Side chains at the interface of a DUF370 minibinder

A phenylalanine on a strand lies among the nonpolar residues of the binding site on this target, a DUF370 domain-containing protein from Eubacteriales.

Target sequence: MYLHLGQDTILRTRDIVGIFDLDTATLSRHTRDFLSRAEKDGRVVNVTDELPKSFIVTAADPPMIYISQISAATLKKRSGMFGRR

Starting binder, 92 residues: MINYELDEDGLLRISSEGGLAEAIRNDPTFREDVAAKLAEDGITLIAESFWENDDGDYILEILAEKDGALLFARARWSADESTIEQQLRRVQ

In silico complex, binder last:
């Protein structure tokens, strides 16, 4: 099963660890530092240049972090990972 | 009350005593409270998410770091809060 993150970016849902709201998470310096370290390591994929709303953590090899303009709530609902049962 | 702890394999585990969803919704400083509890064990909170799915289940997710390891925990309660399900993993 796949999840669209915007543009032509598509992930397998089994590779997704979690989907988080960017605005609330980045109020913490620890979160900003985590994302900055990932970017320096080349593990961040910016899906679009529009206003980012969510970040998606994956367990792929290497582990990648995707930044999407689609809200975390919308992506979670579309993913079907936890709840339509 | 929500508790956060590392199990014997170093995975992040969430536990609670009833009323969890209401306790989270009624806690305006929930993120700070989670961060403080995790810090007691040297765990740095990176992100948290609390939401209700379409079936009325409550989901709490915690992304955290300890000693260079990225940890993830997801706990799910049914709408009547009688059932708790957890998924724990080390991301790296």
């Amino acid at each position: 099963m796949y999840l669209h993150l915007g543009q032509d970016t598509i992930l397998r849902t089994r590779d997704i660890v979690g989907i988080f709201d960017l605005d609330t998470a980045t109020l913490s310096r620890h979160t900003r530092d985590f994302l900055s370290r990932a970017e320096k390591d080349g593990r961040v994929v910016n899906v679009t240049d529009e206003l980012p709303k969510s970040f998606i953590v994956t367990a792929a090899d290497p582990p990648m972090i995707y930044i999407s303009q689609i809200s975390a709530a919308t992506l979670k609902k579309r993913s079907g990972m936890f709840g339509r049962r | 009350m929500i508790n956060y702890e590392l199990d014997e394999d170093g995975l992040l585990r969430i536990s609670s005593e009833g009323g969890l969803a209401e306790a989270i919704r009624n806690d305006p400083t929930f993120r700070e409270d989670v961060a403080a509890k995790l810090a007691e064990d040297g765990i740095t909170l990176i992100a948290e998410s609390f939401w209700e799915n379409d079936d009325g289940d409550y989901i709490l997710e915690i992304l955290a770091e300890k000693d260079g390891a990225l940890l993830f925990a997801r706990a799910r309660w049914s709408a009547d809060e009688s059932t708790i399900e957890q998924q724990l993993r080390r991301v790296q």

That phenylalanine is target F20, and the starting binder covers it with side chains from its third, fourth and fifth strands. All structures and binding outcomes here come from prediction, and none has been measured.

Each step makes one or more substitutions in the binder and compares the variant with the reference, meaning the best design so far. Substitutions are carried forward only when the variant becomes the new reference.

1. Should the E65L variant be considered a downgrade from the starting design? Result: No, it is a predicted upgrade and becomes the reference. On the binder's fourth strand, E65 forms a salt bridge with target R37. Leucine gives that up to rest against target F34, while binder L63 gains contact with target F55. Covering this aromatic patch appears to be worth more than the charge pair.

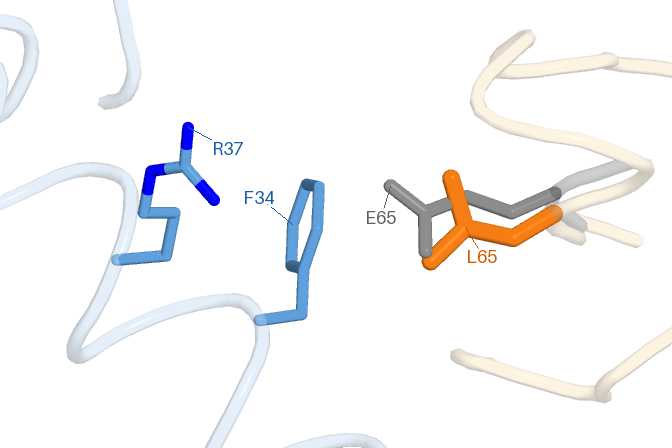
E65L beside target F34 and R37, with the old side chain in gray, the new one in orange and target residues in blue. Dashes in these pictures mark polar contacts in a single prediction; the discussion ignores those that don't recur across predictions.

2. How should the I59V variant rank against the reference in binding the target? Result: About level, by prediction. Binder I59, on the fourth strand, touches target F82, whereas valine, one carbon smaller, makes no lasting contact. This particular contact seems dispensable.

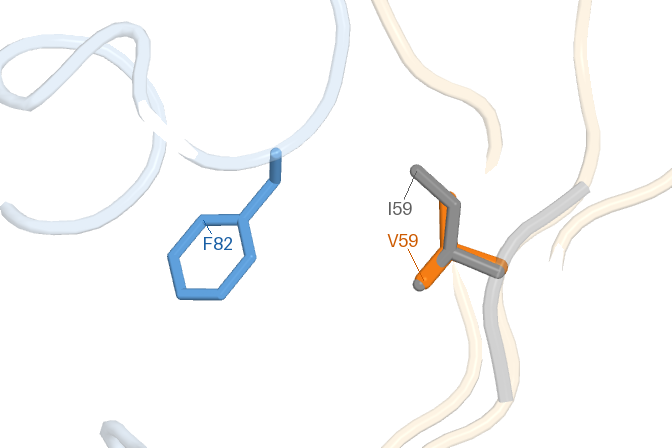
I59V shown with target F82.

3. How does D55H affect the thermodynamic favourability of binding? Result: It is predicted to be essentially unaffected. The binder's loop aspartate only grazes target G83 and R84, and histidine finds no regular partner, so there is probably little to lose. Binder S49 picks up contact with target F20 without evident benefit.

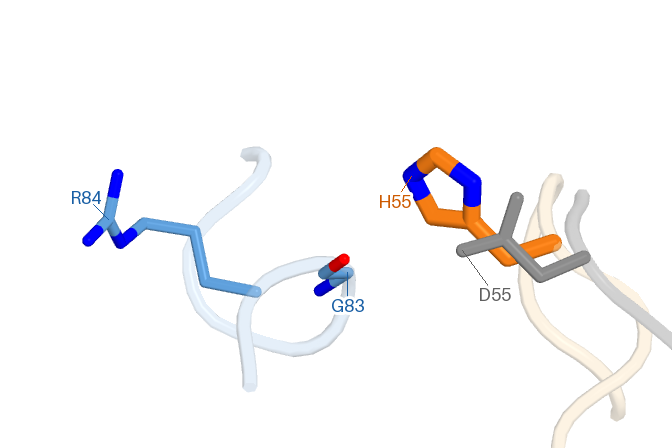
D55H shown with target G83 and R84.

4. Would you expect V91I to destabilise the binder–target complex? Result: No, modelled stability stays about the same. Near the end of the binder chain, isoleucine keeps valine's contact with target V17 and also reaches target P63. Meanwhile binder I59 leaves target F82 and binder R89 leaves target V17, so gains and losses may cancel.

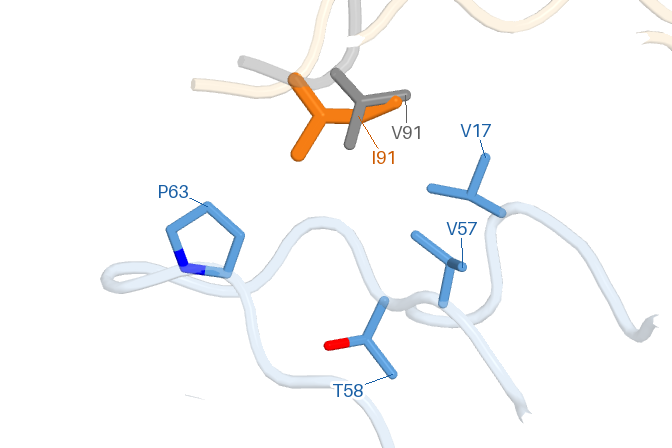
V91I among target V17, V57, T58 and P63.

5. Is N53R/R89Y a downgrade from the reference? Result: No, the prediction is essentially a lateral move. On the binder's third strand, N53 only brushes target F82 and G83, while arginine hydrogen-bonds to the backbone of the former and lies against the latter. In the binder's last loop, tyrosine loses the contact R89 has with target V17. One change may offset the other.

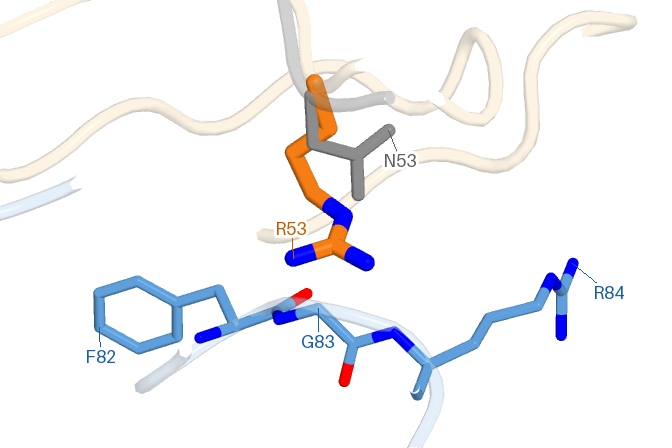
N53R beside target F82, G83 and R84.

6. Where should E48Q/F72A rank against the reference? Result: Below it in predicted binding. Binder position 48, on the third strand, skims target F20 with either side chain. On the fifth strand, binder F72 covers target V17 and F20, but alanine scarcely reaches V17. Binder L63 also shifts from target F55 to F34, and a new salt bridge from binder D54 to target K77 does not rescue the variant. The missing ring is the likelier cause, though the substitutions are not separated.

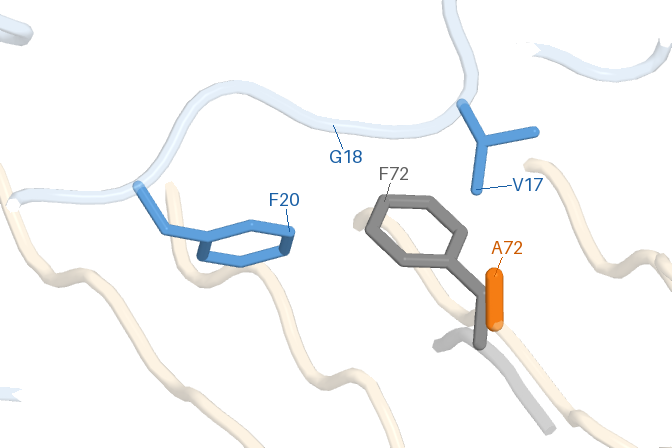
F72A opposite target V17, G18 and F20.

7. What does T44N do to the favourability of binding? Result: As computed, it is about unchanged. Threonine and asparagine on the binder's third strand both lean on target H30, which binder I46 now touches as well. Either small polar side chain seems adequate here.

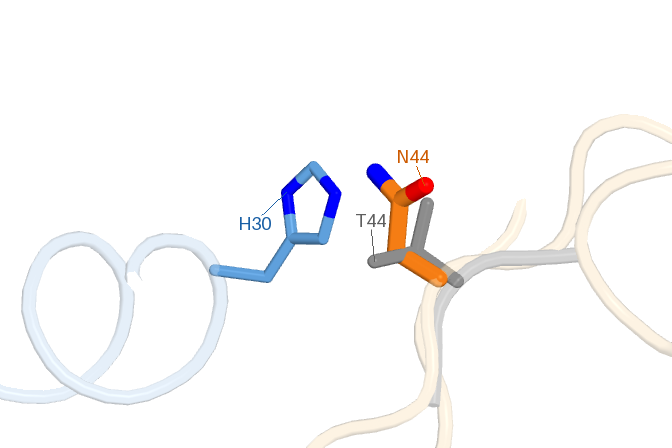
T44N beside target H30.

8. Would you expect S78A to destabilise the complex? Result: No, the complex is predicted to be stabilised, and S78A is carried forward. Neither serine nor alanine in this binder loop stays in contact with the target. Elsewhere, binder R76 gains hydrogen bonds to the backbone of target F82 and G83, as does binder D55 to the backbone of target R84. The effect is presumably indirect, perhaps through the shape of the loop.

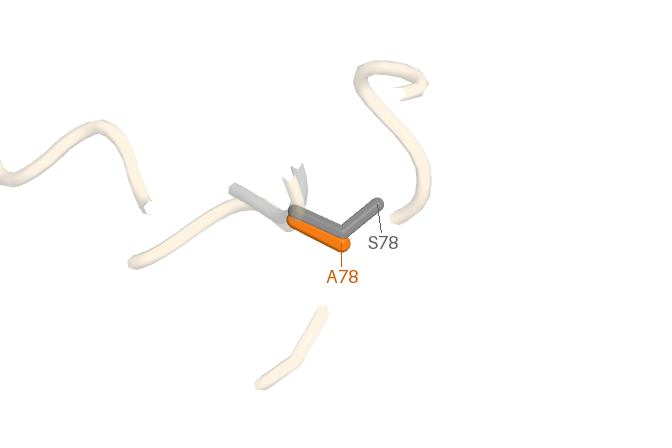
S78A, with no target residue near enough to be drawn.

9. Should E48L/D54E count as a downgrade? Result: No, it is modelled as a lateral move. Leucine loses binder E48's faint contact with target F20, and binder loop position 54 remains at the fringe of target K77. Binder L63 and L65 gain packing against target V57 and F34 respectively, while the salt bridge from binder E61 to target K76 is among the losses. These shifts appear to balance.

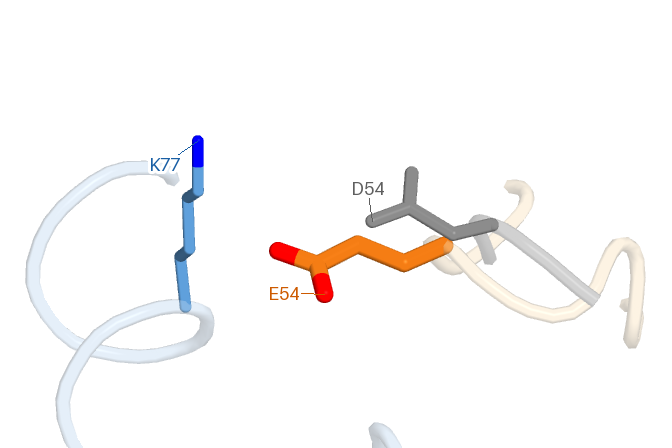
D54E shown with target K77.

10. How should I59V/A69E rank against the reference? Result: Below it, according to the prediction. Valine retains only a trace of binder I59's contact with target F82, and binder position 69, on the fifth strand, has no settled target contact before or after. Binder R76 loses its hydrogen bonds to target F82 and G83. Since I59V alone is neutral in step 2, suspicion falls on A69E or the combination, but the direct contacts offer no clear explanation.

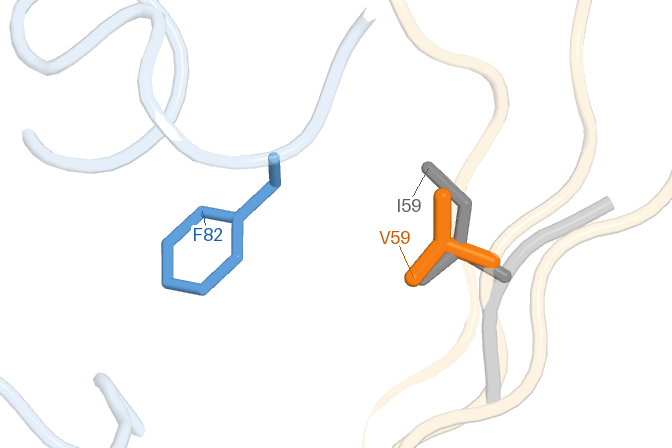
I59V beside target F82.

11. How is the thermodynamic favourability of binding affected by I46N? Result: It is predicted to fall sharply. Binder I46, on the third strand, hydrogen-bonds through its backbone to target T31 and nestles against target T31 and F34. Asparagine keeps the backbone bond and the F34 contact but loses the packing on T31. Binder contacts with target F55, K76 and R84 are lost too. A polar amide probably suits this spot poorly, since it must shed water to lie against an aromatic ring.

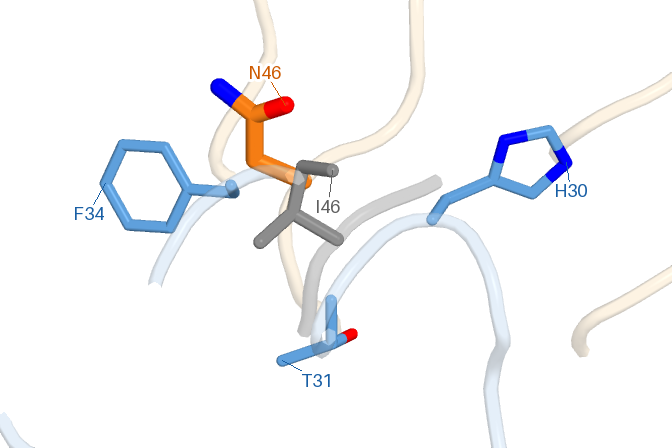
I46N among target H30, T31 and F34.

12. Would you expect L45F to destabilise the complex? Result: Yes, the modelled complex is strongly destabilised. Binder L45, on the third strand, only skirts target S28, H30 and T31, and phenylalanine just grazes H30, a change too small to explain the result. Further away, binder D55, E61 and R76 lose polar links to target R84, K76 and F82 respectively. The larger ring may disturb the binder's own packing or its seating on the target.

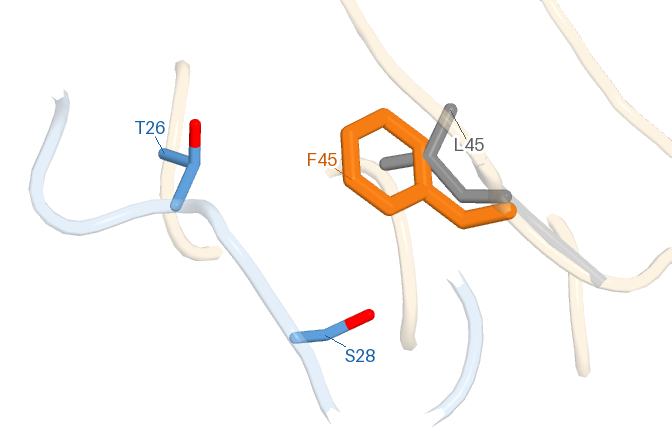
L45F shown with target T26 and S28.

13. Should W51F/E61D be considered a downgrade? Result: No, it is a predicted upgrade, and both substitutions join the reference. On the binder's third strand, phenylalanine keeps tryptophan's contacts with target K76 and F82. On the fourth, aspartate still meets target F20 but gives up glutamate's contact with F82 and its salt bridge to K76. Binder L63, L65 and L70 gain packing on target V57, F34 and P63 respectively. Smaller side chains may let the sheet settle more snugly, though neither substitution can be credited alone.

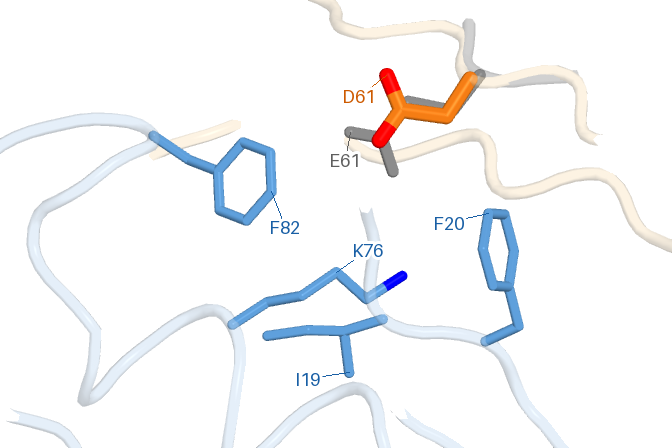
E61D among target I19, F20, K76 and F82.

14. Where does R31N rank against the reference? Result: Roughly level in predicted binding. From the binder's second helix, R31 hydrogen-bonds to the backbone of target A25, whereas the shorter asparagine holds no target contact. Binder I46 trades packing on target T31 for H30. The arginine's bond seems to add little, perhaps because water can replace it.

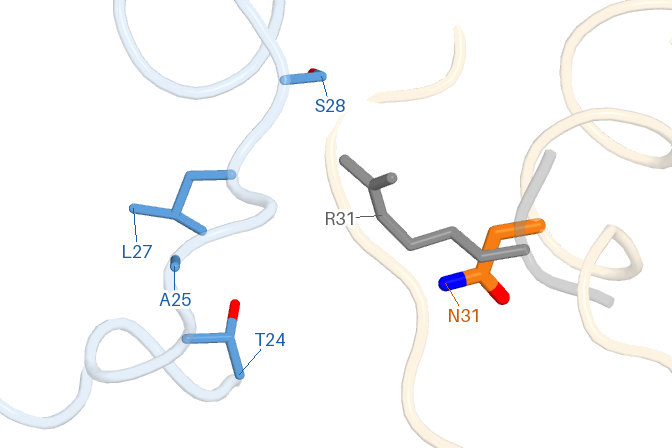
R31N near target T24, A25, L27 and S28.

15. How does R31Q/D55W affect the favourability of binding? Result: It is computed to stay about the same. Glutamine loses the bond to target A25 and only brushes target T26. In the binder loop, tryptophan replaces D55's salt bridge to target R84 with packing against target G83 and R84. As in step 3, binder position 55 appears to accept quite different chemistry.

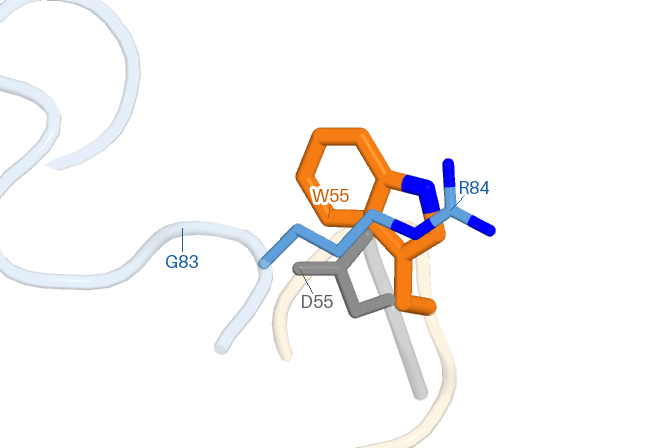
D55W beside target G83 and R84.

16. Would you expect R31F/L63F to destabilise the complex? Result: Yes, the predicted loss is large, and the variant cannot be placed reliably on the target. In the reference, binder R31 bonds to target A25, and binder L63, on the fourth strand, fits among target F20, F55 and V57. The new contacts are unknown. Because position 31 tolerates other changes, crowding by a ring at 63 is plausible, but a contribution from R31F cannot be excluded.

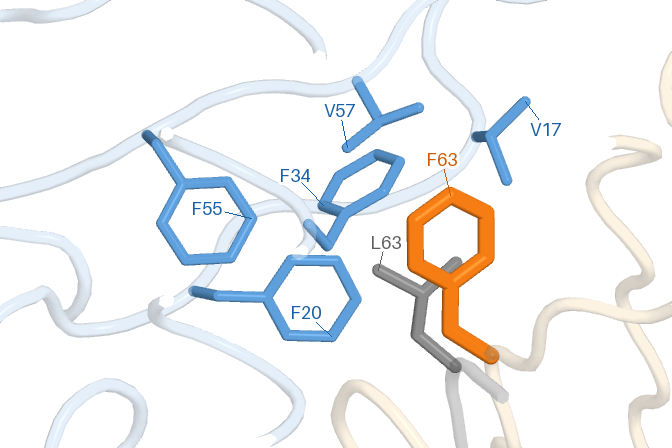
L63F shown with target V17, F20, F34, F55 and V57.

17. Is D61N/L70Y a downgrade from the reference? Result: Yes, a large predicted downgrade. Binder D61 rests on target F20, while asparagine only skims target V17, G18 and F82. On the fifth strand, tyrosine keeps binder L70's contacts with target F34 and P63 and adds P62. However, binder I46, A47 and L63 lose packing on target T31, F55 and F20 respectively. The added bulk, the lost charge or both may shift the sheet.

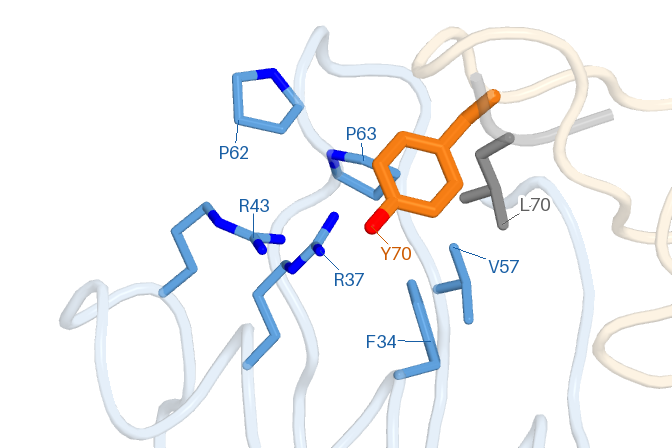
L70Y with nearby target residues, including F34, P62 and P63.

18. How should R74V rank against the reference? Result: Below it in predicted binding. Binder R74, on the fifth strand, hydrogen-bonds to the backbone of target V17 and lies against target F82. Valine does neither and touches target R85 instead. It probably falls short because it lacks both arginine's reach and its hydrogen-bonding tip.

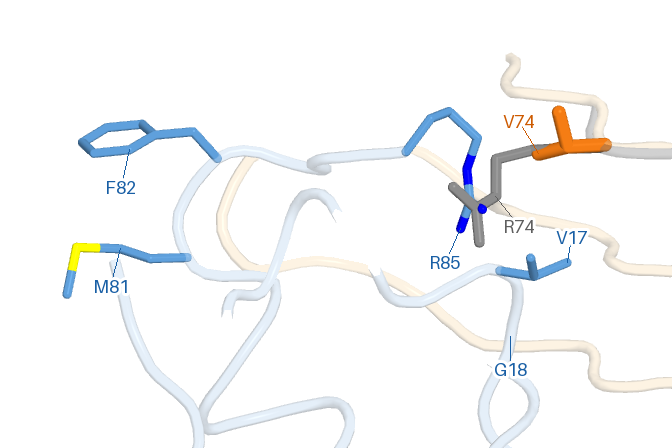
R74V with nearby target residues, including V17, F82 and R85.

19. How is the favourability of binding affected by D54E alone? Result: It is predicted to be essentially unaffected. The binder's loop aspartate hardly reaches target K77, and glutamate keeps the charge without forming a lasting contact. In agreement with step 9, the length of this acidic side chain seems unimportant.

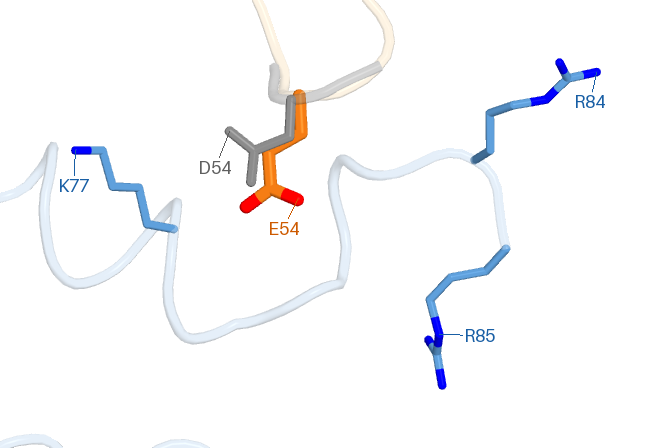
D54E shown with target K77, R84 and R85.

The best design overall is the reference from step 13, carrying W51F/E61D/E65L/S78A. It is predicted to bind far better than the start, and its interface is modelled with confidence.

Final sequence: MINYELDEDGLLRISSEGGLAEAIRNDPTFREDVAAKLAEDGITLIAESFFENDDGDYILDILALKDGALLFARARWAADESTIEQQLRRVQ

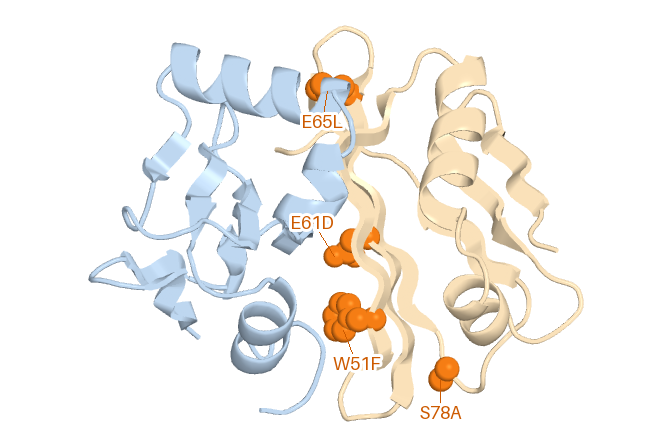
The whole final complex, with the target in pale blue, the binder in pale orange and the side chains changed by W51F/E61D/E65L/S78A as orange spheres.

Against this target, the predictions favour a closely fitted, largely nonpolar sheet face. Binder I46, L65 and L70 cover target F34, while binder A47, L63 and F72 together cover target V17, F20, F55 and V57. Position 46 does much better with isoleucine than with a polar amide, and position 65 does better with leucine than with a salt-bridging glutamate.

Around that face, the predictions favour arginine at binder position 74 to reach the backbone of target V17, phenylalanine at 51 paired with aspartate at 61, and alanine at 78, which seems to act indirectly. Binder positions 31, 44, 54, 55 and 91 each accept at least one alternative, with no clear gain.

The changes to avoid, by these predictions, are asparagine at binder position 46, phenylalanine at 45 and valine at 74. Removing the ring at 72, adding one at 63 or 70, neutralising 61 and placing an acid at 69 also call for caution, although each is seen only alongside another substitution.